Our target is excinuclease ABC subunit B, or possibly a single domain of it. The site is a patch of helices and loops that mixes hydrophobic and charged side chains, and the binder is a nanobody.

The target sequence: METYEEKKNLILDMIAFSTEDGVLPKKDYDFLFVIANALDLEKGDFNNLFLLDLPKITAKTGFRRMQQFYRLAFLMHEGKILNTNESNTIHQISISMGINPDATKKVLKKIEKAPNTVITPEALQKIYKEFHD

The starting nanobody: EVQLVESGGGLVKPGGSLRLSCAASGFTFDKSVMAWFRQAPGKEREFVSAINSDGNTLYADSVKGRFTISRDNAKNSLYLQMNSLRAEDTAVYYCARSGFFIVVPEESLYDYWGQGTLVTVSS

In silico complex, binder last:
């Protein structure tokens, strides 16, 4: 059950990232719901995340978005190979998060080649800098 | 017991103005997220505007620039100033309270509702 809790924790971090002065605009709510559906979270569990204290985010950086995307991609690939629809979904999400498509491809390729290996923060930052300078 | 009582609805001509009020009791008003929703005949209830305890606001695109939400914590009252009214603003307007601290335009996150006040915009 740690995987389901990790999915909730990712969404909670993304809620905190998207919330300004206690306000989450409808477009951001709708986008977060799309992500929650991609992770197979129940709507009730997604809505209950709004009851929780939000993690504090000191800087809303492009690299933080890259880390969120990596966590999403890792969780979506757990124990399976993505079908065409799932692959199209993850690419559309990455574009909406402002991630360079080539960085997306590189991250996804690394996950698929070594599904039991977590990409280090240093390695992920290197990929980010390669495509987002 | 939580009570929300809307007032100020009525008949108004297009281009006119109307001010809605919501009197709240039975909870700590100044620490709550408050909202207005509306339901036109034959349609689903839709988000209009919300305001949190710090005064930060959210508006539906259809009303932004024409409607202003405000609160008076000393009077436990929520207000909606409606200007430049249009026929499509005709609806029953509901005052709602969120049990959460984040302003979100999702109806299922609001736990208490008033009975509504009718606004009719007609020539």
């Amino acid at each position: 059950m740690e995987t389901y809790e990790e999915k909730k924790n990712l969404i909670l971090d993304m809620i905190a990232f998207s919330t300004e002065d206690g306000v989450l605009p409808k477009k951001d709510y709708d986008f977060l719901f799309v992500i929650a559906n991609a992770l197979d979270l129940e709507k009730g569990d997604f809505n209950n995340l709004f009851l929780l204290d939000l993690p504090k985010i000191t800087a809303k950086t492009g690299f933080r978005r890259m880390q969120q995307f990596y966590r999403l991609a890792f969780l979506m690939h757990e124990g399976k190979i993505l079908n065409t629809n799932e692959s199209n979904t993850i690419h559309q999400i990455s574009i909406s998060m402002g991630i360079n498509p080539d960085a997306t491809k590189k991250v996804l390729k690394k996950i698929e080649k070594a599904p039991n290996t977590v990409i280090t923060p240093e390695a992920l930052q290197k990929i980010y800098k390669e495509f987002h300078d | 017991e939580v009570q929300l009582v809307e007032s100020g609805g009525g008949l108004v001509k297009p281009g006119g103005s109307l001010r809605l009020s919501c009197a709240a009791s039975g909870f700590t008003f100044d620490k709550s997220v408050m909202a207005w929703f509306r339901q036109a005949p034959g349609k689903e209830r839709e988000f209009v505007s919300a305001i949190n305890s710090d005064g930060n606001t959210l508006y539906a695109d259809s009303v932004k620039g024409r409607f202003t939400i405000s609160r008076d914590n000393a009077k436990n009252s929520l207000y909606l100033q409606m200007n430049s009214l249009r026929a499509e603003d005709t609806a029953v307007y509901y005052c709602a309270r969120s049990g959460f601290f984040i302003v979100v335009p999702e109806e299922s996150l609001y736990d208490y509702w008033g009975q509504g006040t009718l606004v009719t915009v007609s020539s």

Numbering runs sequentially along each chain, without an antibody scheme. The structures are computed rather than measured, so every effect on binding is a prediction. Each step makes substitutions in the running best and is compared with it.

## Step 1: positions 103 and 109

We begin in the nanobody's CDR3 loop with V103->T/L109->Q. V103 makes backbone-to-backbone hydrogen bonds with target G22 and L24 and rests against V23, while L109 lies against target N47 and F50.

The pair is predicted to destabilize the complex, so we keep the starting design. No reliable binding arrangement emerges. Both new side chains bring polarity to hydrophobic contacts, a plausible cost, though we cannot tell which matters.

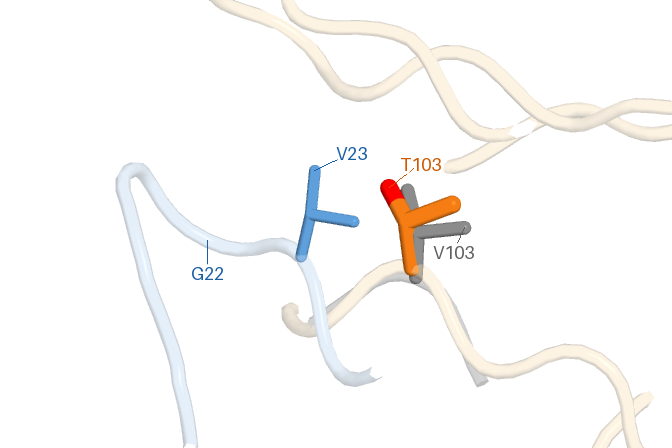
V103->T beside target G22 and V23, with the old side chain gray, the new one orange and target residues blue. Only one of the repeated predictions is pictured each time, with dashes for its possible hydrogen bonds; the text counts only contacts that most of the models share.

## Step 2: positions 102 and 106

Next comes I102->L/E106->D. I102 touches target L54, and E106 leans on target Y29.

Conservative as they look, these substitutions are predicted to destabilize the complex and are dropped. The nanobody's placement is uncertain, but moving a branch or shortening an acid may spoil a close fit.

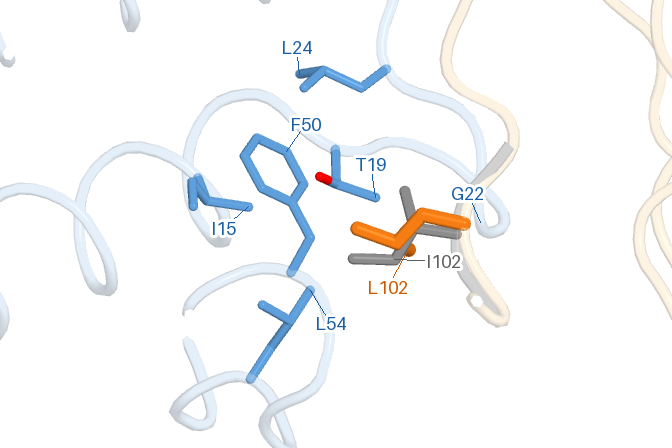
I102->L among target I15, T19, G22, L24, F50 and L54.

## Step 3: positions 33 and 103

Now consider V33->T/V103->A. V33, in CDR1, has no consistent target contact. V103 pairs with the backbone of target G22 and L24 and touches V23.

This is predicted to stabilize the complex and becomes the running best. A103 keeps those contacts, and T33 still has no steady partner. Elsewhere, binder N52 gains a hydrogen bond to the target's G22 backbone, while binder L58 and F101 reach target L24 and G22, respectively. Perhaps the smaller alanine lets its neighbors settle closer, although T33 could contribute indirectly.

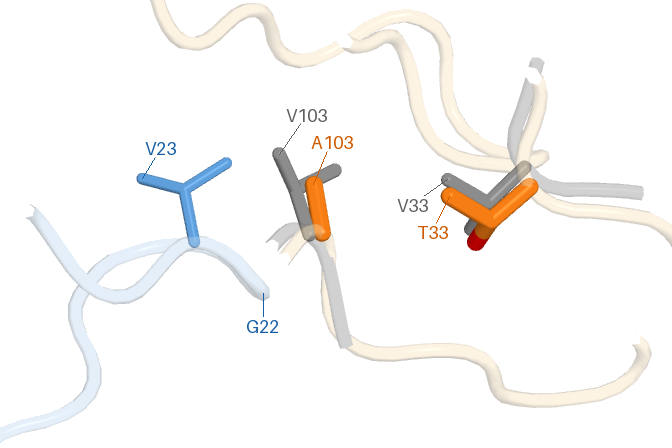
V33->T/V103->A, shown with target G22 and V23.

## Step 4: positions 106 and 109

Take E106->Y/L109->V. E106 touches target Y29 and now forms a salt bridge with K43. L109 sits against target N47 and F50.

The prediction is strong destabilization, with no dependable pose, and neither substitution stays. Tyrosine lacks the charge for that bridge and valine has less reach than leucine, so either could be responsible.

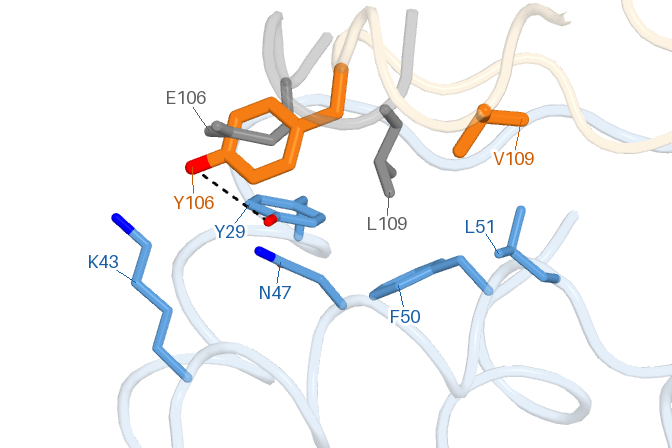
E106->Y/L109->V with target Y29, K43, N47, F50 and L51.

## Step 5: positions 52 and 109

Here we have N52->T/L109->I. Binder N52, in CDR2, hydrogen-bonds to the target backbone at D21 and G22, and L109 contacts target N47 and F50.

Together they are predicted to destabilize the complex, leaving the running best unchanged. Without a trustworthy pose, we can only suggest that threonine falls short of the backbone or that isoleucine's branch fits poorly.

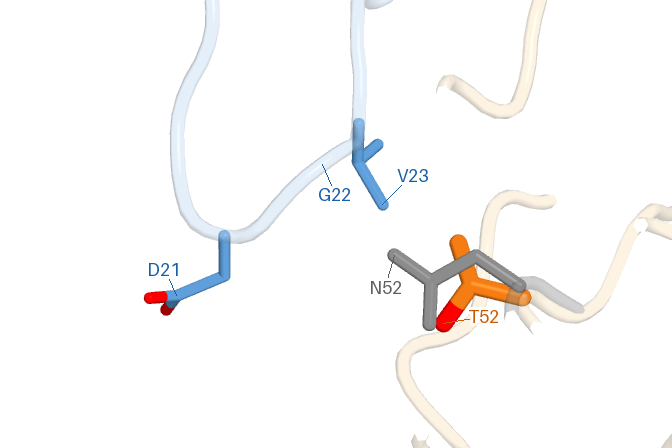
N52->T near target D21, G22 and V23.

## Step 6: positions 57 and 108

What about T57->V/S108->L? T57, in CDR2, only grazes target V23, while S108 hydrogen-bonds to target N47.

Predicted stability is about the same, and the pair is not carried forward. V57 still grazes target V23, and L108 brushes target K43 and N47 without the hydrogen bond. That bond appears dispensable in this setting.

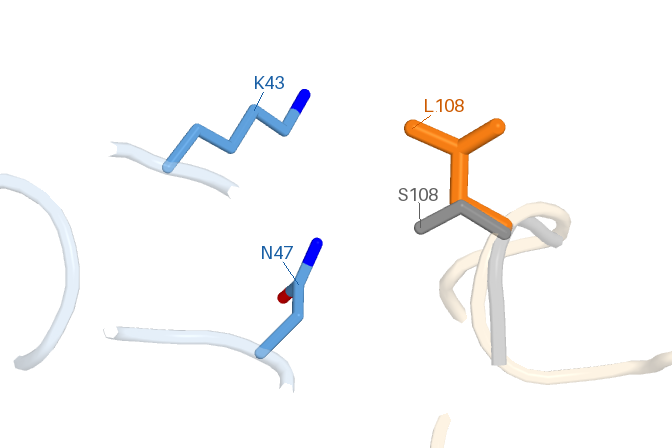
S108->L beside target K43 and N47.

## Step 7: position 100

F100->V changes a single CDR3 residue, whose ring lies against target F50 and L51.

Valine is predicted to stabilize the complex, and we keep it. It touches the same two residues, and binder I102 gains contact with target L24. Meanwhile binder N52 loses its bond to target D21, and the L58 and F101 contacts gained in step 3 disappear. That mixed exchange does not clearly explain the result, but a compact aliphatic group may seat the loop better than a ring.

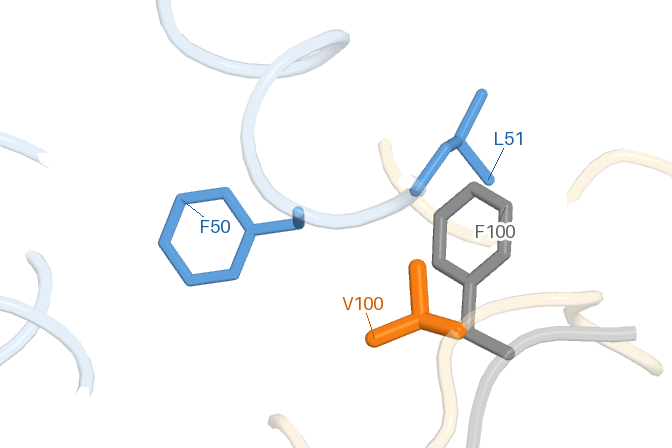
F100->V with target F50 and L51.

## Step 8: positions 100 and 101

We move to V100->I/F101->K. V100 touches target F50 and L51, whereas F101 now has no steady partner.

The combination is predicted to stabilize the complex and takes over as the running best. K101 forms a salt bridge with target D53, and I100 retains only target F50. Binder V104 picks up target Y29, while I102 lets go of target L24. The new charge pair is an attractive explanation, but its effect is not isolated.

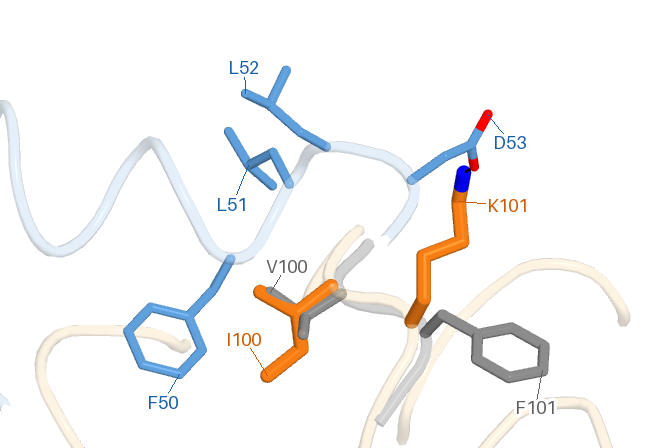
V100->I/F101->K alongside target F50, L51, L52 and D53.

## Step 9: positions 105 and 108

Further along the loop is P105->D/S108->T. P105 rests on target P25 and K26, and S108 hydrogen-bonds to target N47.

Both are carried forward, as the pair is predicted to stabilize the complex. T108 keeps the hydrogen bond and adds contact with target K43. D105 touches target K26 without a salt bridge, and I102 regains target L24. Threonine's extra methyl group may improve the fit, and aspartate may suit the nearby positive charge.

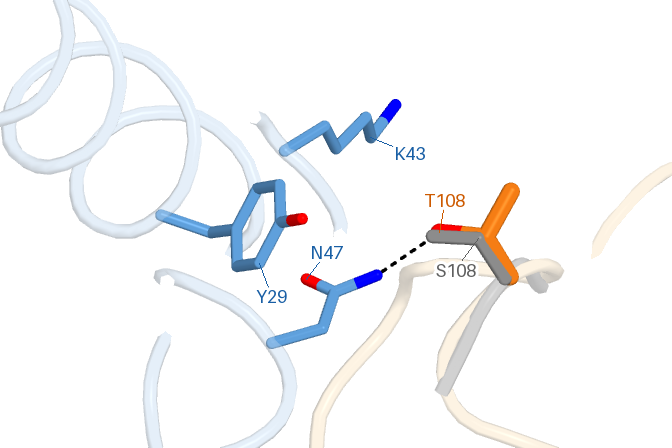
S108->T near target Y29, K43 and N47.

## Step 10: positions 102 and 108

Now try I102->H/T108->N. I102 nestles among target T19, G22, L24, F50 and L54. T108 touches target K43 and hydrogen-bonds to N47.

This is predicted to destabilize the complex greatly and is set aside. H102 loses target L24 and F50, and N108 merely skims target K43. Although binder L58 gains target P25, V104 loses target F50 and E106 loses its bridge to target K43. Polar histidine probably suits this hydrophobic patch poorly, but asparagine may share the blame.

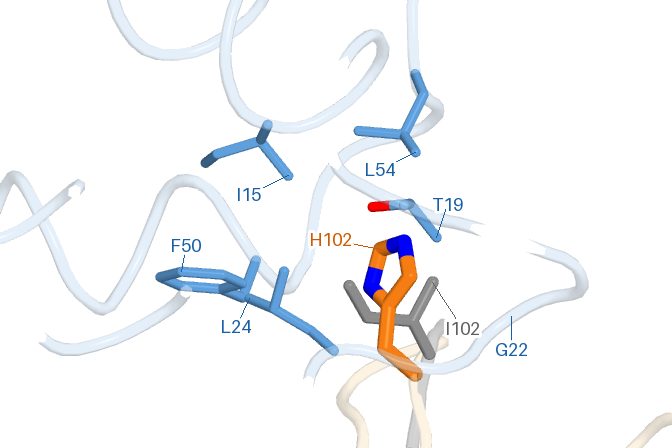
I102->H among target I15, T19, G22, L24, F50 and L54.

## Step 11: position 108

T108->F comes alone, replacing the threonine that contacts target K43 and bonds to N47.

The complex is predicted to be strongly destabilized, so threonine stays. F108 hardly reaches either partner. Binder L58, I100 and A103 gain contacts, but V104 loses target Y29 and F50, and E106 loses its bridge to target K43. Since losing the hydrogen bond is tolerated in step 6, disturbance of these neighbors seems the likelier cause.

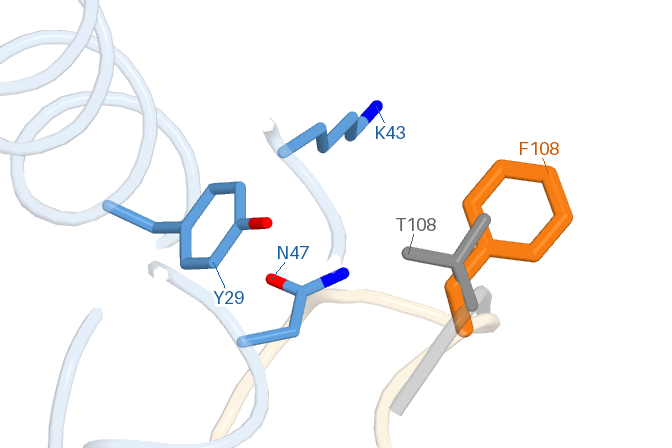
T108->F with target Y29, K43 and N47.

## Step 12: positions 101 and 106

Next is K101->P/E106->S. K101 pairs with target D53. E106 bridges to target K26 and K43, touches Y29 and sits near the like-charged D30.

We get a large predicted destabilization and discard the pair. No pose can be trusted, but neither replacement can form a salt bridge, and proline may also constrain the loop.

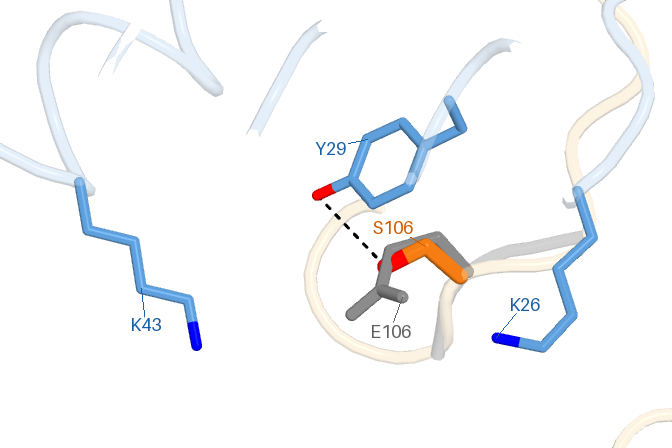
E106->S beside target K26, Y29 and K43.

## Step 13: rings at 101 and 106

K101->H/E106->Y replaces the same residues, the partners of target D53 and of target K26, Y29 and K43, respectively.

This too is predicted to destabilize the complex severely, and the running best stands. The binding geometry is unresolved. Tyrosine and a mostly neutral histidine presumably cannot make up for the missing charges.

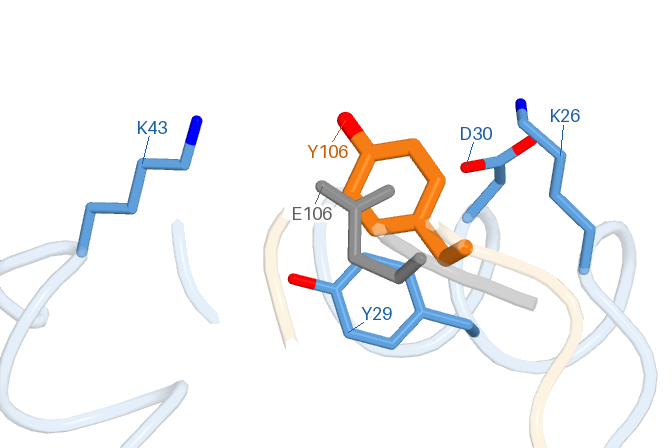
E106->Y with target K26, Y29, D30 and K43.

## Step 14: positions 100 and 105

Consider I100->W/D105->Y. I100 contacts target F50, and D105 contacts target K26.

The pair is predicted to destabilize the complex sharply and is rejected. Yet W100 touches target F50 and L51, and Y105 spreads over target K26, Y29 and D30, hydrogen-bonding to the last. Binder N52 also regains its bond to target D21. However, binder N56 and I102 lose target G22, and E106 loses its bridge to target K26. The bulky rings may win their contacts at the expense of more valuable ones.

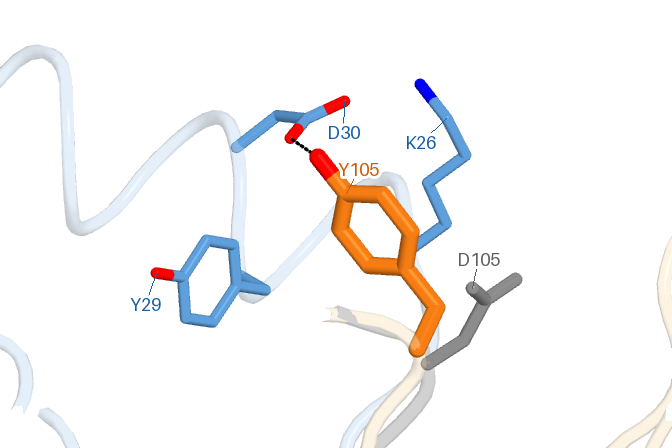
D105->Y near target K26, Y29 and D30.

## Step 15: position 106

E106->L changes only the glutamate that bridges target K26 and K43, against Y29 and near D30.

Leucine is predicted to destabilize the complex greatly, so we retain glutamate. There is no reliable pose, but the effect belongs to this position alone. Attraction to the two lysines apparently outweighs any repulsion from target D30.

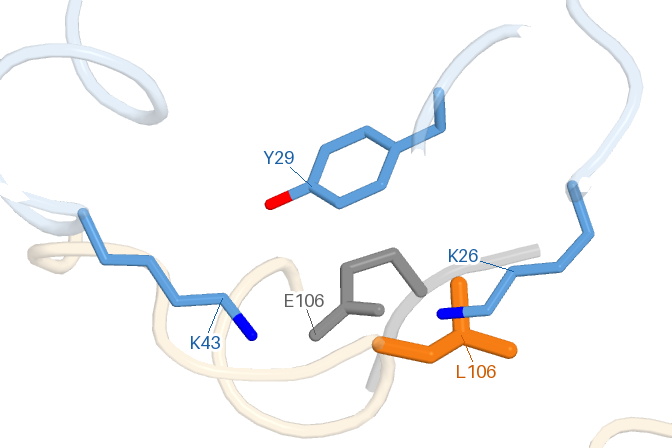
E106->L laid onto the earlier design's pose, with target K26, Y29 and K43.

## Step 16: positions 104 and 108

Now take V104->I/T108->E. V104 lies against target L24, Y29 and F50, while T108 touches target K43 and bonds to N47.

Strong destabilization is predicted, and neither substitution is kept. I104 preserves its contacts. E108 forms a salt bridge with target K43 but gives up N47, and E106 loses its own bridge to that lysine. The two glutamates may compete, though isoleucine's added bulk could also matter.

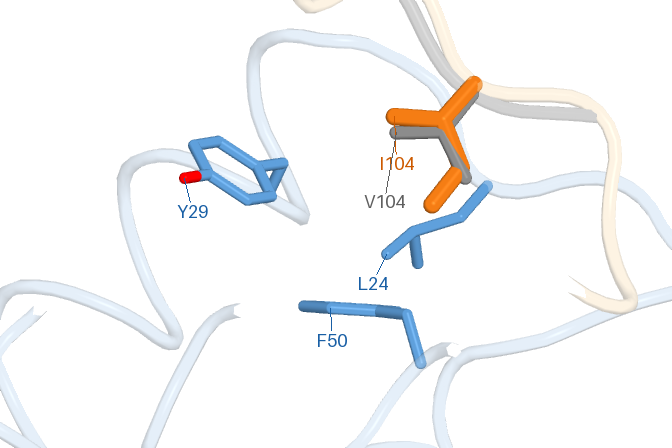
V104->I with target L24, Y29 and F50.

## What this target wants

The overall best is the design from step 9, carrying V33->T/F100->I/F101->K/V103->A/P105->D/S108->T. It is predicted to form a far more stable complex than the start, and its interface is modeled with confidence.

Its sequence: EVQLVESGGGLVKPGGSLRLSCAASGFTFDKSTMAWFRQAPGKEREFVSAINSDGNTLYADSVKGRFTISRDNAKNSLYLQMNSLRAEDTAVYYCARSGIKIAVDEETLYDYWGQGTLVTVSS

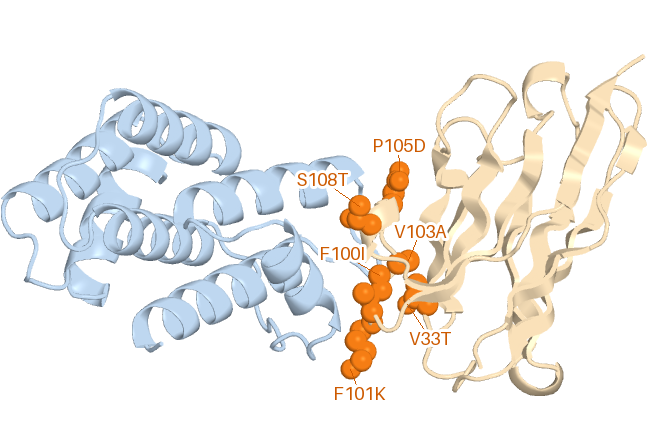
The whole final complex, with the target pale blue, the binder pale orange and side chains that differ from the start as orange spheres.

The predictions favor an interface carried by CDR3, with CDR2's N56 and L58 resting along target D21 to V23. Aliphatic side chains at binder I100, I102, V104 and L109 gather around target F50, while a small A103 pairs its backbone with target G22 and L24.

Around that core, they favor complementary charge. The clearest case is binder E106 between target K26 and K43. Binder K101 opposite target D53 and D105 beside target K26 fit the pattern, though neither is tested alone. At binder position 108, a compact threonine bonds to target N47 while leaving E106's bridges intact.

The predictions argue against aromatic bulk at binder positions 100 and 108 and against removing the charge at 106. Paired substitutions also counsel caution about replacing I102 or L109, even with close relatives. Throughout, weigh any new contact against what its neighbors lose.